Side-chain replacements in a nanobody against a NifX-family protein

The target, a predicted Fe-Mo cluster-binding protein of the NifX family from Neptunomonas: MKIAVTSQNRKTVTEHAGACRKFWIFTVKDNQILTTQLLELPKEQSFRESDPHAEHPLDDIDVLITAGMGRGLPQRLKKKGIQALLTDISDPVEAVNQMLQVS

The starting binder, a nanobody: EVQLVESGGGLVQAGDSLRLSCTASGRIISINAMAWFRQAPGKEREFVSVILWVGGRTDYADSVRGRFSISADSAKNTVYLQMNSLKPEDTAVYYCAVILSLRRPKFSSENDYDHWGQGTQVTVSS

Modelled complex:
Amino acid sequence: MKIAVTSQNRKTVTEHAGACRKFWIFTVKDNQILTTQLLELPKEQSFRESDPHAEHPLDDIDVLITAGMGRGLPQRLKKKGIQALLTDISDPVEAVNQMLQVS
Amino acid sequence: EVQLVESGGGLVQAGDSLRLSCTASGRIISINAMAWFRQAPGKEREFVSVILWVGGRTDYADSVRGRFSISADSAKNTVYLQMNSLKPEDTAVYYCAVILSLRRPKFSSENDYDHWGQGTQVTVSS
Repeated sequence: MKIAVTSQNRKTVTEHAGACRKFWIFTVKDNQILTTQLLELPKEQSFRESDPHAEHPLDDIDVLITAGMGRGLPQRLKKKGIQALLTDISDPVEAVNQMLQVS
Repeated sequence: EVQLVESGGGLVQAGDSLRLSCTASGRIISINAMAWFRQAPGKEREFVSVILWVGGRTDYADSVRGRFSISADSAKNTVYLQMNSLKPEDTAVYYCAVILSLRRPKFSSENDYDHWGQGTQVTVSS
């Protein structure tokens, strides 16, 4: 499972997922984070600026975690099989770990 | 503007099975978890089961573990509760509840849920 977390400042989960260009990408197996990688999009490939019908660098993720997004982005992601999840958790690793646990 | 509608309640005999469903509708940006609670006459509302929307992990109250099964259809924003081997003590109004955002909830605490359905009555006769 691949999880993207919006993190424009590279430190916290950030708002404005449509304008965001920096994402922490987590690969998860057996409820454990295997890898963590920073992905930086070109300006024209943010969700706001990119063509929703074209290939996108984030097309292979399963989940997007963010502190905020506009109404259009969840539907765009759903069409690509990507689940969107809003959070008030500020630490990207903690947000991923909380998503993986019931308690 | 988020609405939860439960269905599938009814009158059954001890040992029977029953399947509840709950559909979330309205202005929904994300779902973290959906859960079932129940309230028997004269008692406080108690946790029954929860399913995490991403990954599908589940948990159950001890009184229903092994008899009840929670599942979800995320495409339809719908959660189900399959109730097997029903007992008279399972008689209650069953409520659906949702947590919309990822945060650190106590899933068994009703105070952590954002929206609630109106409930569906389940009656198990001996």

The site spans target strand residues V63, I65 and Q83 to L86, helical residues including A95, Q98 and M99, and neighbouring loops. Numbering runs sequentially along each chain, not by an antibody scheme. Every structure and outcome here is computed, and none is measured. Each variant is built on and compared with the incumbent, the best design so far.

What does L102Y do in the binder's CDR3?

Result: Predicted affinity is far lower, and the starting design stays. L102 nestles among target I65, T87, A95, Q98 and M99, while its backbone hydrogen-bonds to target L86 and T87. The variant cannot be placed reliably, perhaps because this mostly nonpolar pocket cannot accommodate a bulky, hydroxyl-bearing ring.

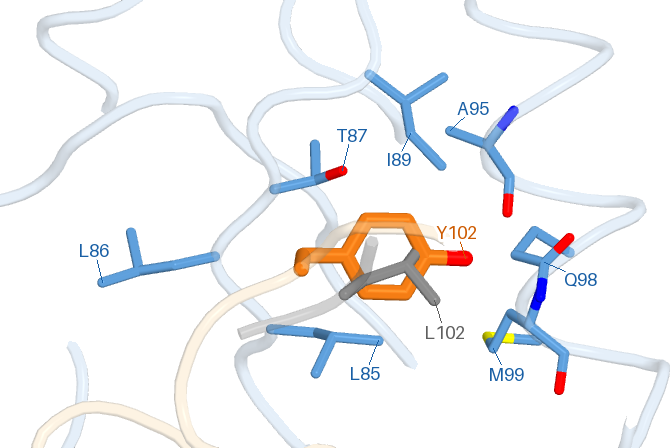
L102Y laid onto the earlier pose near target T87, A95 and M99, with the old side chain gray, the new orange and target residues blue. Only one of the repeated predictions is pictured each time, with dashes for its possible hydrogen bonds; the text counts only contacts that most of the models share.

How does V54W in CDR2 fare?

Result: It is predicted to be strongly deleterious and is discarded. Valine rests against target V63, Q83 and M99, whereas tryptophan yields no dependable binding geometry. Both are hydrophobic, so size is the likelier problem.

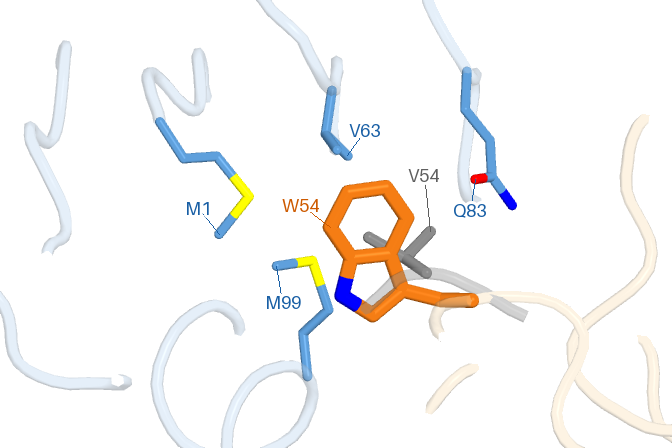
V54W with target M1, V63, Q83 and M99.

What follows from R104K in CDR3?

Result: The replacement is predicted to be neutral and is not kept. Lysine trades packing against target I89 for E94, but retains the Q98 contact and the salt bridge to E94. Either positive side chain appears to serve.

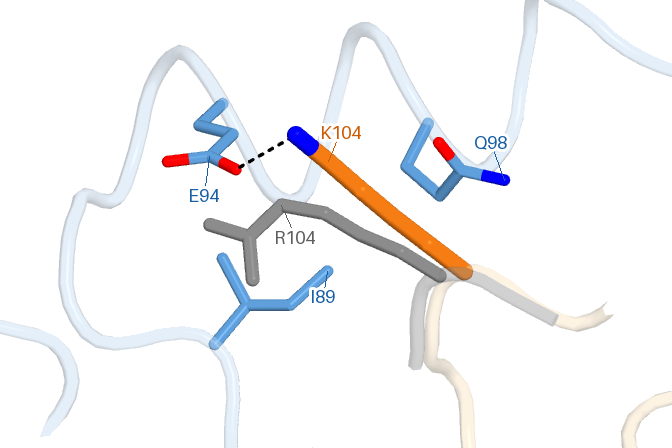
R104K with target I89, E94 and Q98.

What is the effect of I29L in CDR1?

Result: Predicted affinity is higher, making this variant the incumbent. The side chain still touches target L86 but exchanges M69 for R71. Leucine branches farther from the backbone than isoleucine, which may fit this surface better.

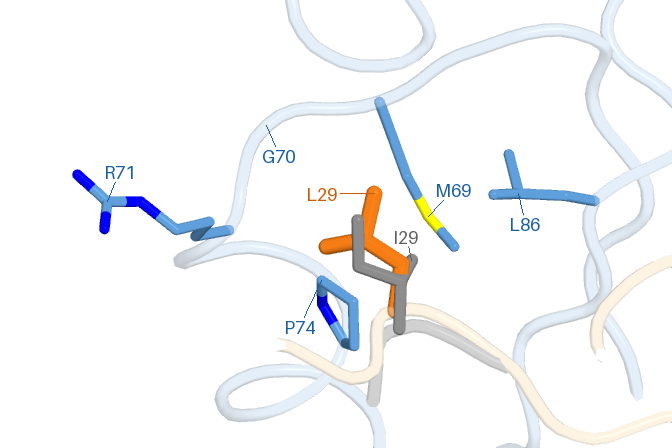
I29L with target M69, R71 and L86.

How does R104P in CDR3 compare?

Result: The predicted effect is negative, so arginine stays. Proline touches only target I89, giving up Q98 and the salt bridge to E94. Losing both without compensation plausibly explains the cost, since lysine preserves them.

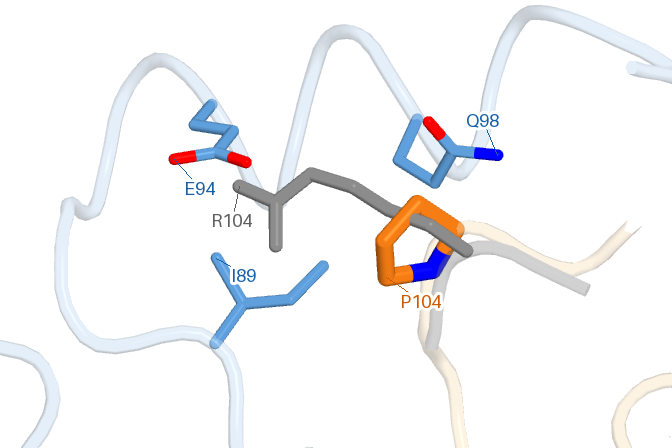
R104P with target I89, E94 and Q98.

What does S101T in CDR3 do?

Result: It is predicted to be beneficial and is carried forward. Both residues lie against target L86, but the backbone of binder R103 gains a hydrogen bond to target Q98. Threonine's branched side chain may steady the loop.

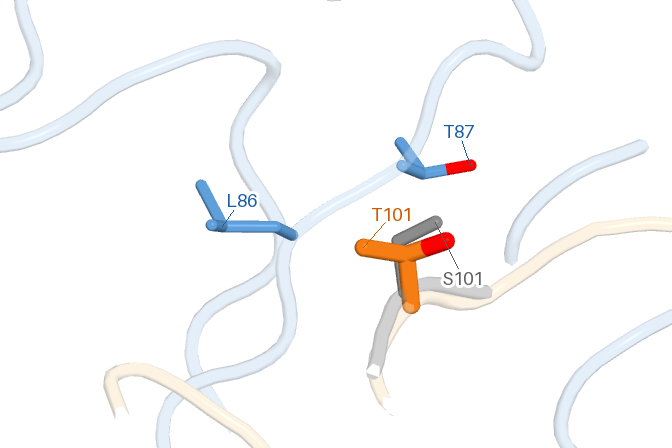
S101T with target L86 and T87.

What comes of F107Y in CDR3?

Result: Predicted affinity is essentially unchanged, and phenylalanine stays. The ring keeps target V102 and loses S103, while binder R27 gains contact with target R71. The added hydroxyl finds no evident partner.

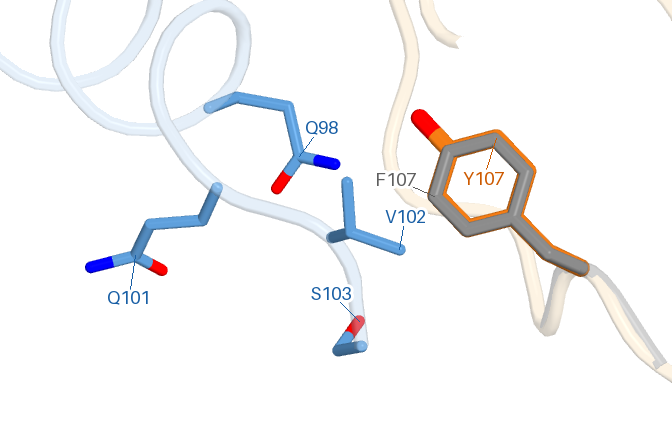
F107Y with target Q101, V102 and S103.

How do L29F and S30G fare together in CDR1?

Result: Predicted affinity is much lower, and neither is kept. The incumbent's L29 touches target R71, P74 and L86; phenylalanine loses R71. Glycine only grazes target A84 and L85, forfeiting serine's packing against L85 and its hydrogen bond to the L86 backbone. Contacts also shift at binder V54, T101 and L102, suggesting a wider disturbance that cannot be assigned to either replacement alone.

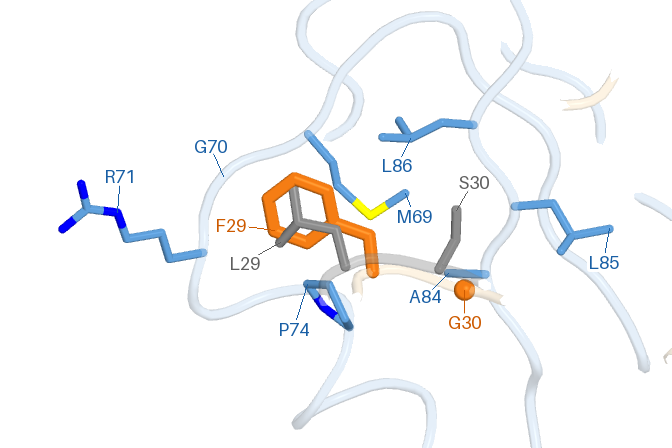
L29F and S30G with target R71, P74, L85 and L86.

What about S30G in CDR1 with T101I in CDR3?

Result: The pair is predicted to be deleterious and is dropped. Isoleucine reaches beyond target L86 to T87 and D88, but serine's hydrogen bond and packing disappear again. Glycine is the common suspect in these two variants, although it is never tested alone.

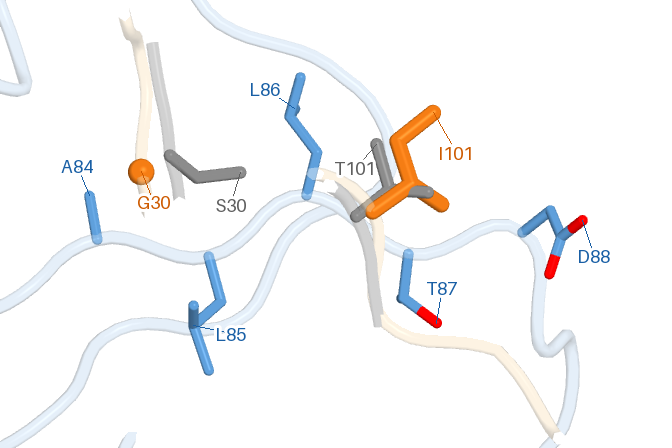
S30G and T101I with target L85, L86, T87 and D88.

What happens with P105V in CDR3?

Result: The predicted effect is positive, and valine joins the incumbent. Both residues merely brush target Q98. Binder R103 loses its hydrogen bond to that residue, and binder R104 loses packing against target E94 and Q98, so the contacts do not explain the gain.

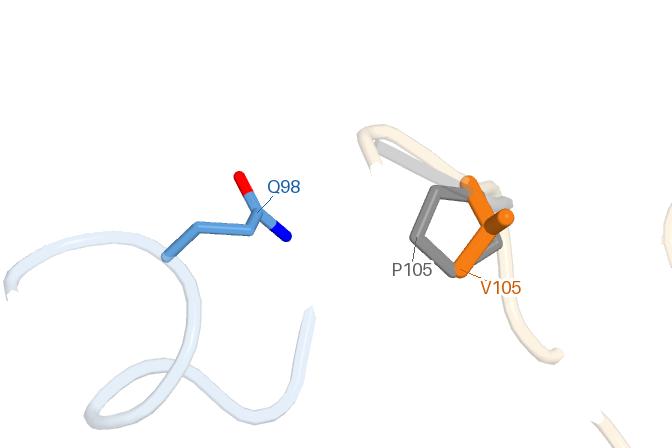
P105V with target Q98.

How does W53M in CDR2 compare?

Result: It is predicted to be neutral and is not adopted. Neither side chain makes much contact with target Q83, which may explain the tolerance. Binder R57 loses its hydrogen bond to target N31 at no apparent cost.

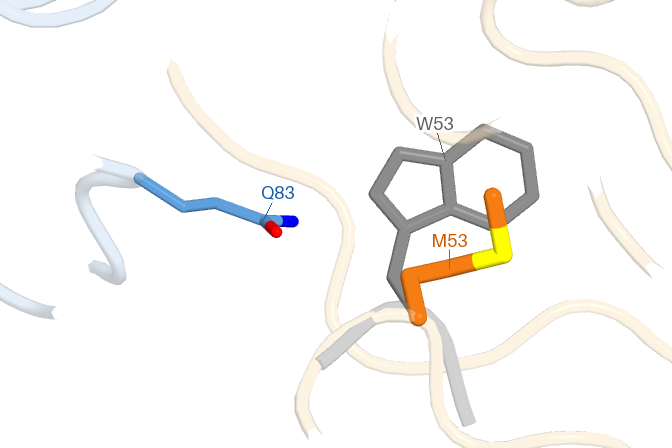
W53M with target Q83.

What does D59E in CDR2 do?

Result: Predicted affinity hardly moves, and aspartate stays. Aspartate touches target V102, while the longer glutamate finds no lasting partner. Binder L52 and R57 also lose target V102, R57 loses its bond to target N31, and binder F107 gains target Q101. These contacts seem to rearrange cheaply.

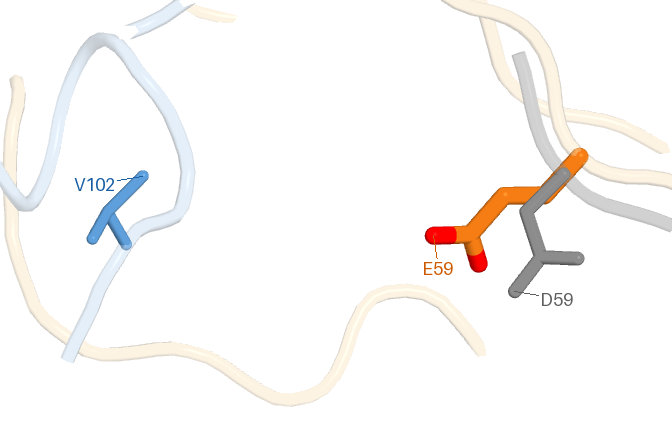
D59E with target V102.

What does F107Y in CDR3 do on the present incumbent?

Result: The predicted effect is again neutral, and the incumbent stands. Tyrosine leaves target V102 and only skims Q101, suggesting that this packing contributes little.

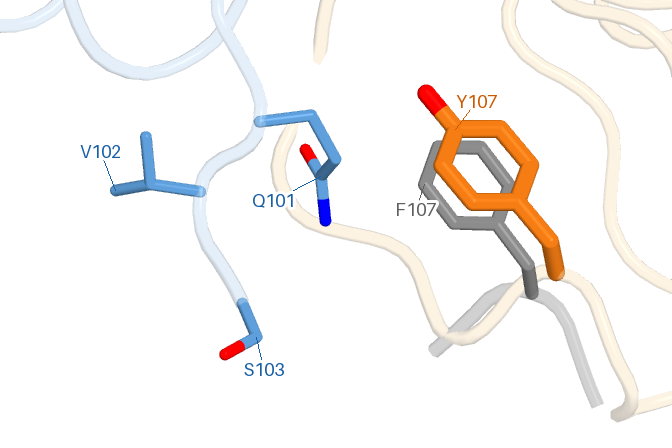
F107Y with target Q101, V102 and S103.

How does R57K in CDR2 fare?

Result: Predicted affinity is about the same, so arginine remains. Arginine hydrogen-bonds to target N31 and the L100 backbone and leans on V102, whereas lysine scarcely reaches target Q101. Such bonds may be worth little more than the bonds to water they replace.

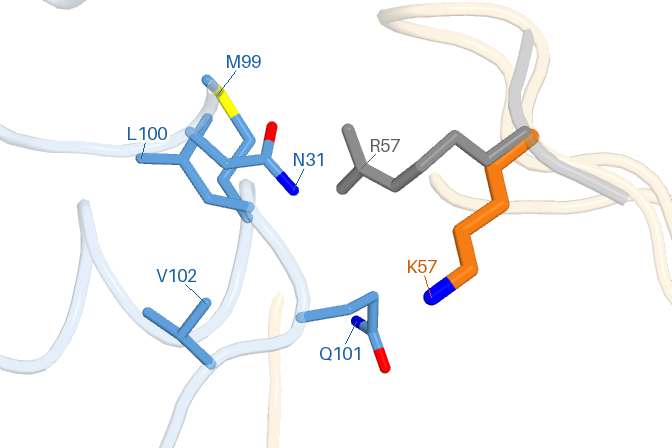
R57K with target N31, L100, Q101 and V102.

What follows from combining L102K and F107W in CDR3?

Result: The predicted effect is strongly negative, and both are discarded. No reliable complex emerges to replace leucine's pocket contacts or phenylalanine's contact with target V102. Burying lysine's charge is a likely cause, given the outcome of L102Y, but tryptophan's share is not isolated.

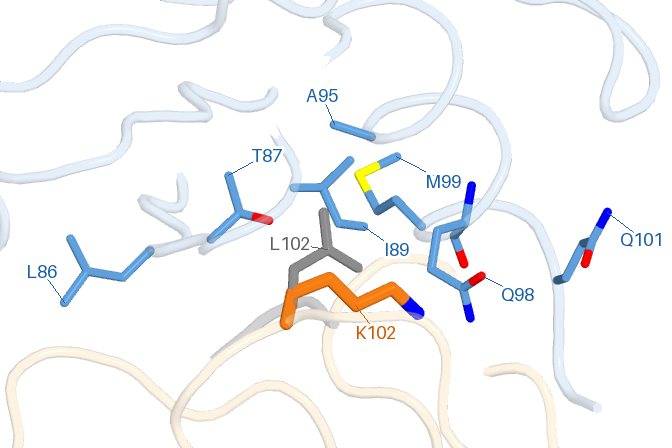
L102K laid onto the earlier pose near target T87, A95, Q98 and M99.

What is the effect of L52F in CDR2?

Result: It is predicted to be neutral, and leucine stays. Contact moves from target V102 to Q101, apparently an even trade with room for the ring.

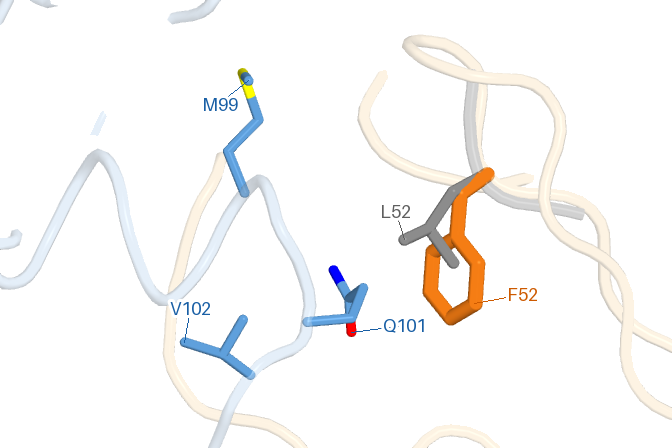
L52F with target M99, Q101 and V102.

How do N32Y in CDR1 and R104P in CDR3 fare together?

Result: Predicted affinity is higher, and both are kept. Asparagine hardly meets target L85, whereas the longer tyrosine hydrogen-bonds to target Q101 and to the side chain and backbone of Q98. Proline exchanges the salt bridge to target E94 for packing against I89, and binder R103 regains its backbone bond to target Q98. The new bonds may offset the cost of R104P seen earlier, but the background has changed and N32Y is not tested alone, so the credit belongs to the pair.

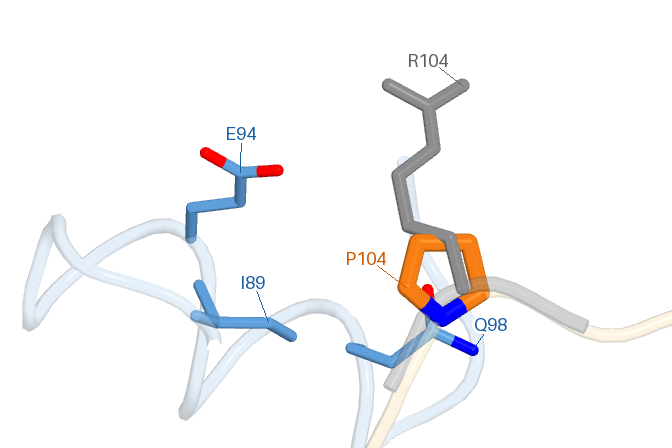
R104P with target I89, E94 and Q98.

The best design overall carries I29L, N32Y, S101T, R104P and P105V. Its predicted affinity is far higher than the starting design's, and its interface is modelled with confidence.

Its sequence: EVQLVESGGGLVQAGDSLRLSCTASGRILSIYAMAWFRQAPGKEREFVSVILWVGGRTDYADSVRGRFSISADSAKNTVYLQMNSLKPEDTAVYYCAVILTLRPVKFSSENDYDHWGQGTQVTVSS

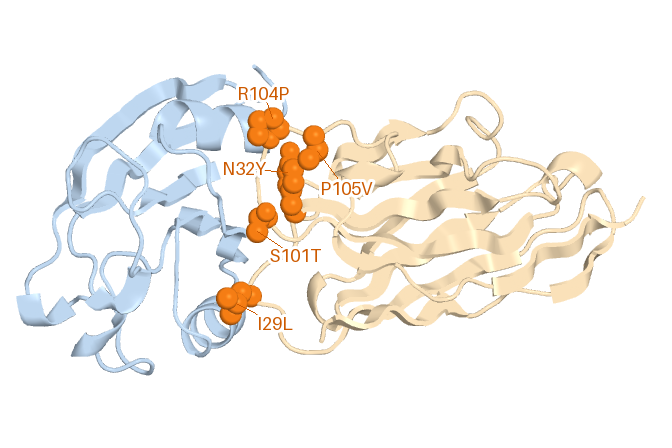
The whole final complex, with the target pale blue, the binder pale orange and side chains that differ from the start as orange spheres.

The predictions favor a binder anchored by modestly sized aliphatic side chains: leucine at 102 in the pocket around target I65, A95 and M99, and valine at 54 against target V63 and M99. Along target L86 they favor leucine at binder position 29, threonine at 101 and probably a hydrogen-bonding serine at 30. They also prefer valine at 105, for unclear reasons, and tyrosine at 32, reaching target Q98 and Q101, paired with proline at 104. Without that tyrosine, arginine or lysine is the better-supported choice at 104.

Binder positions 52, 53, 57, 59 and 107 tolerate the single replacements tried, with no predicted gain. The predictions argue against bulky aromatics at 54 and 102 and, less certainly because they come from paired replacements, against a charge at 102 or glycine at 30.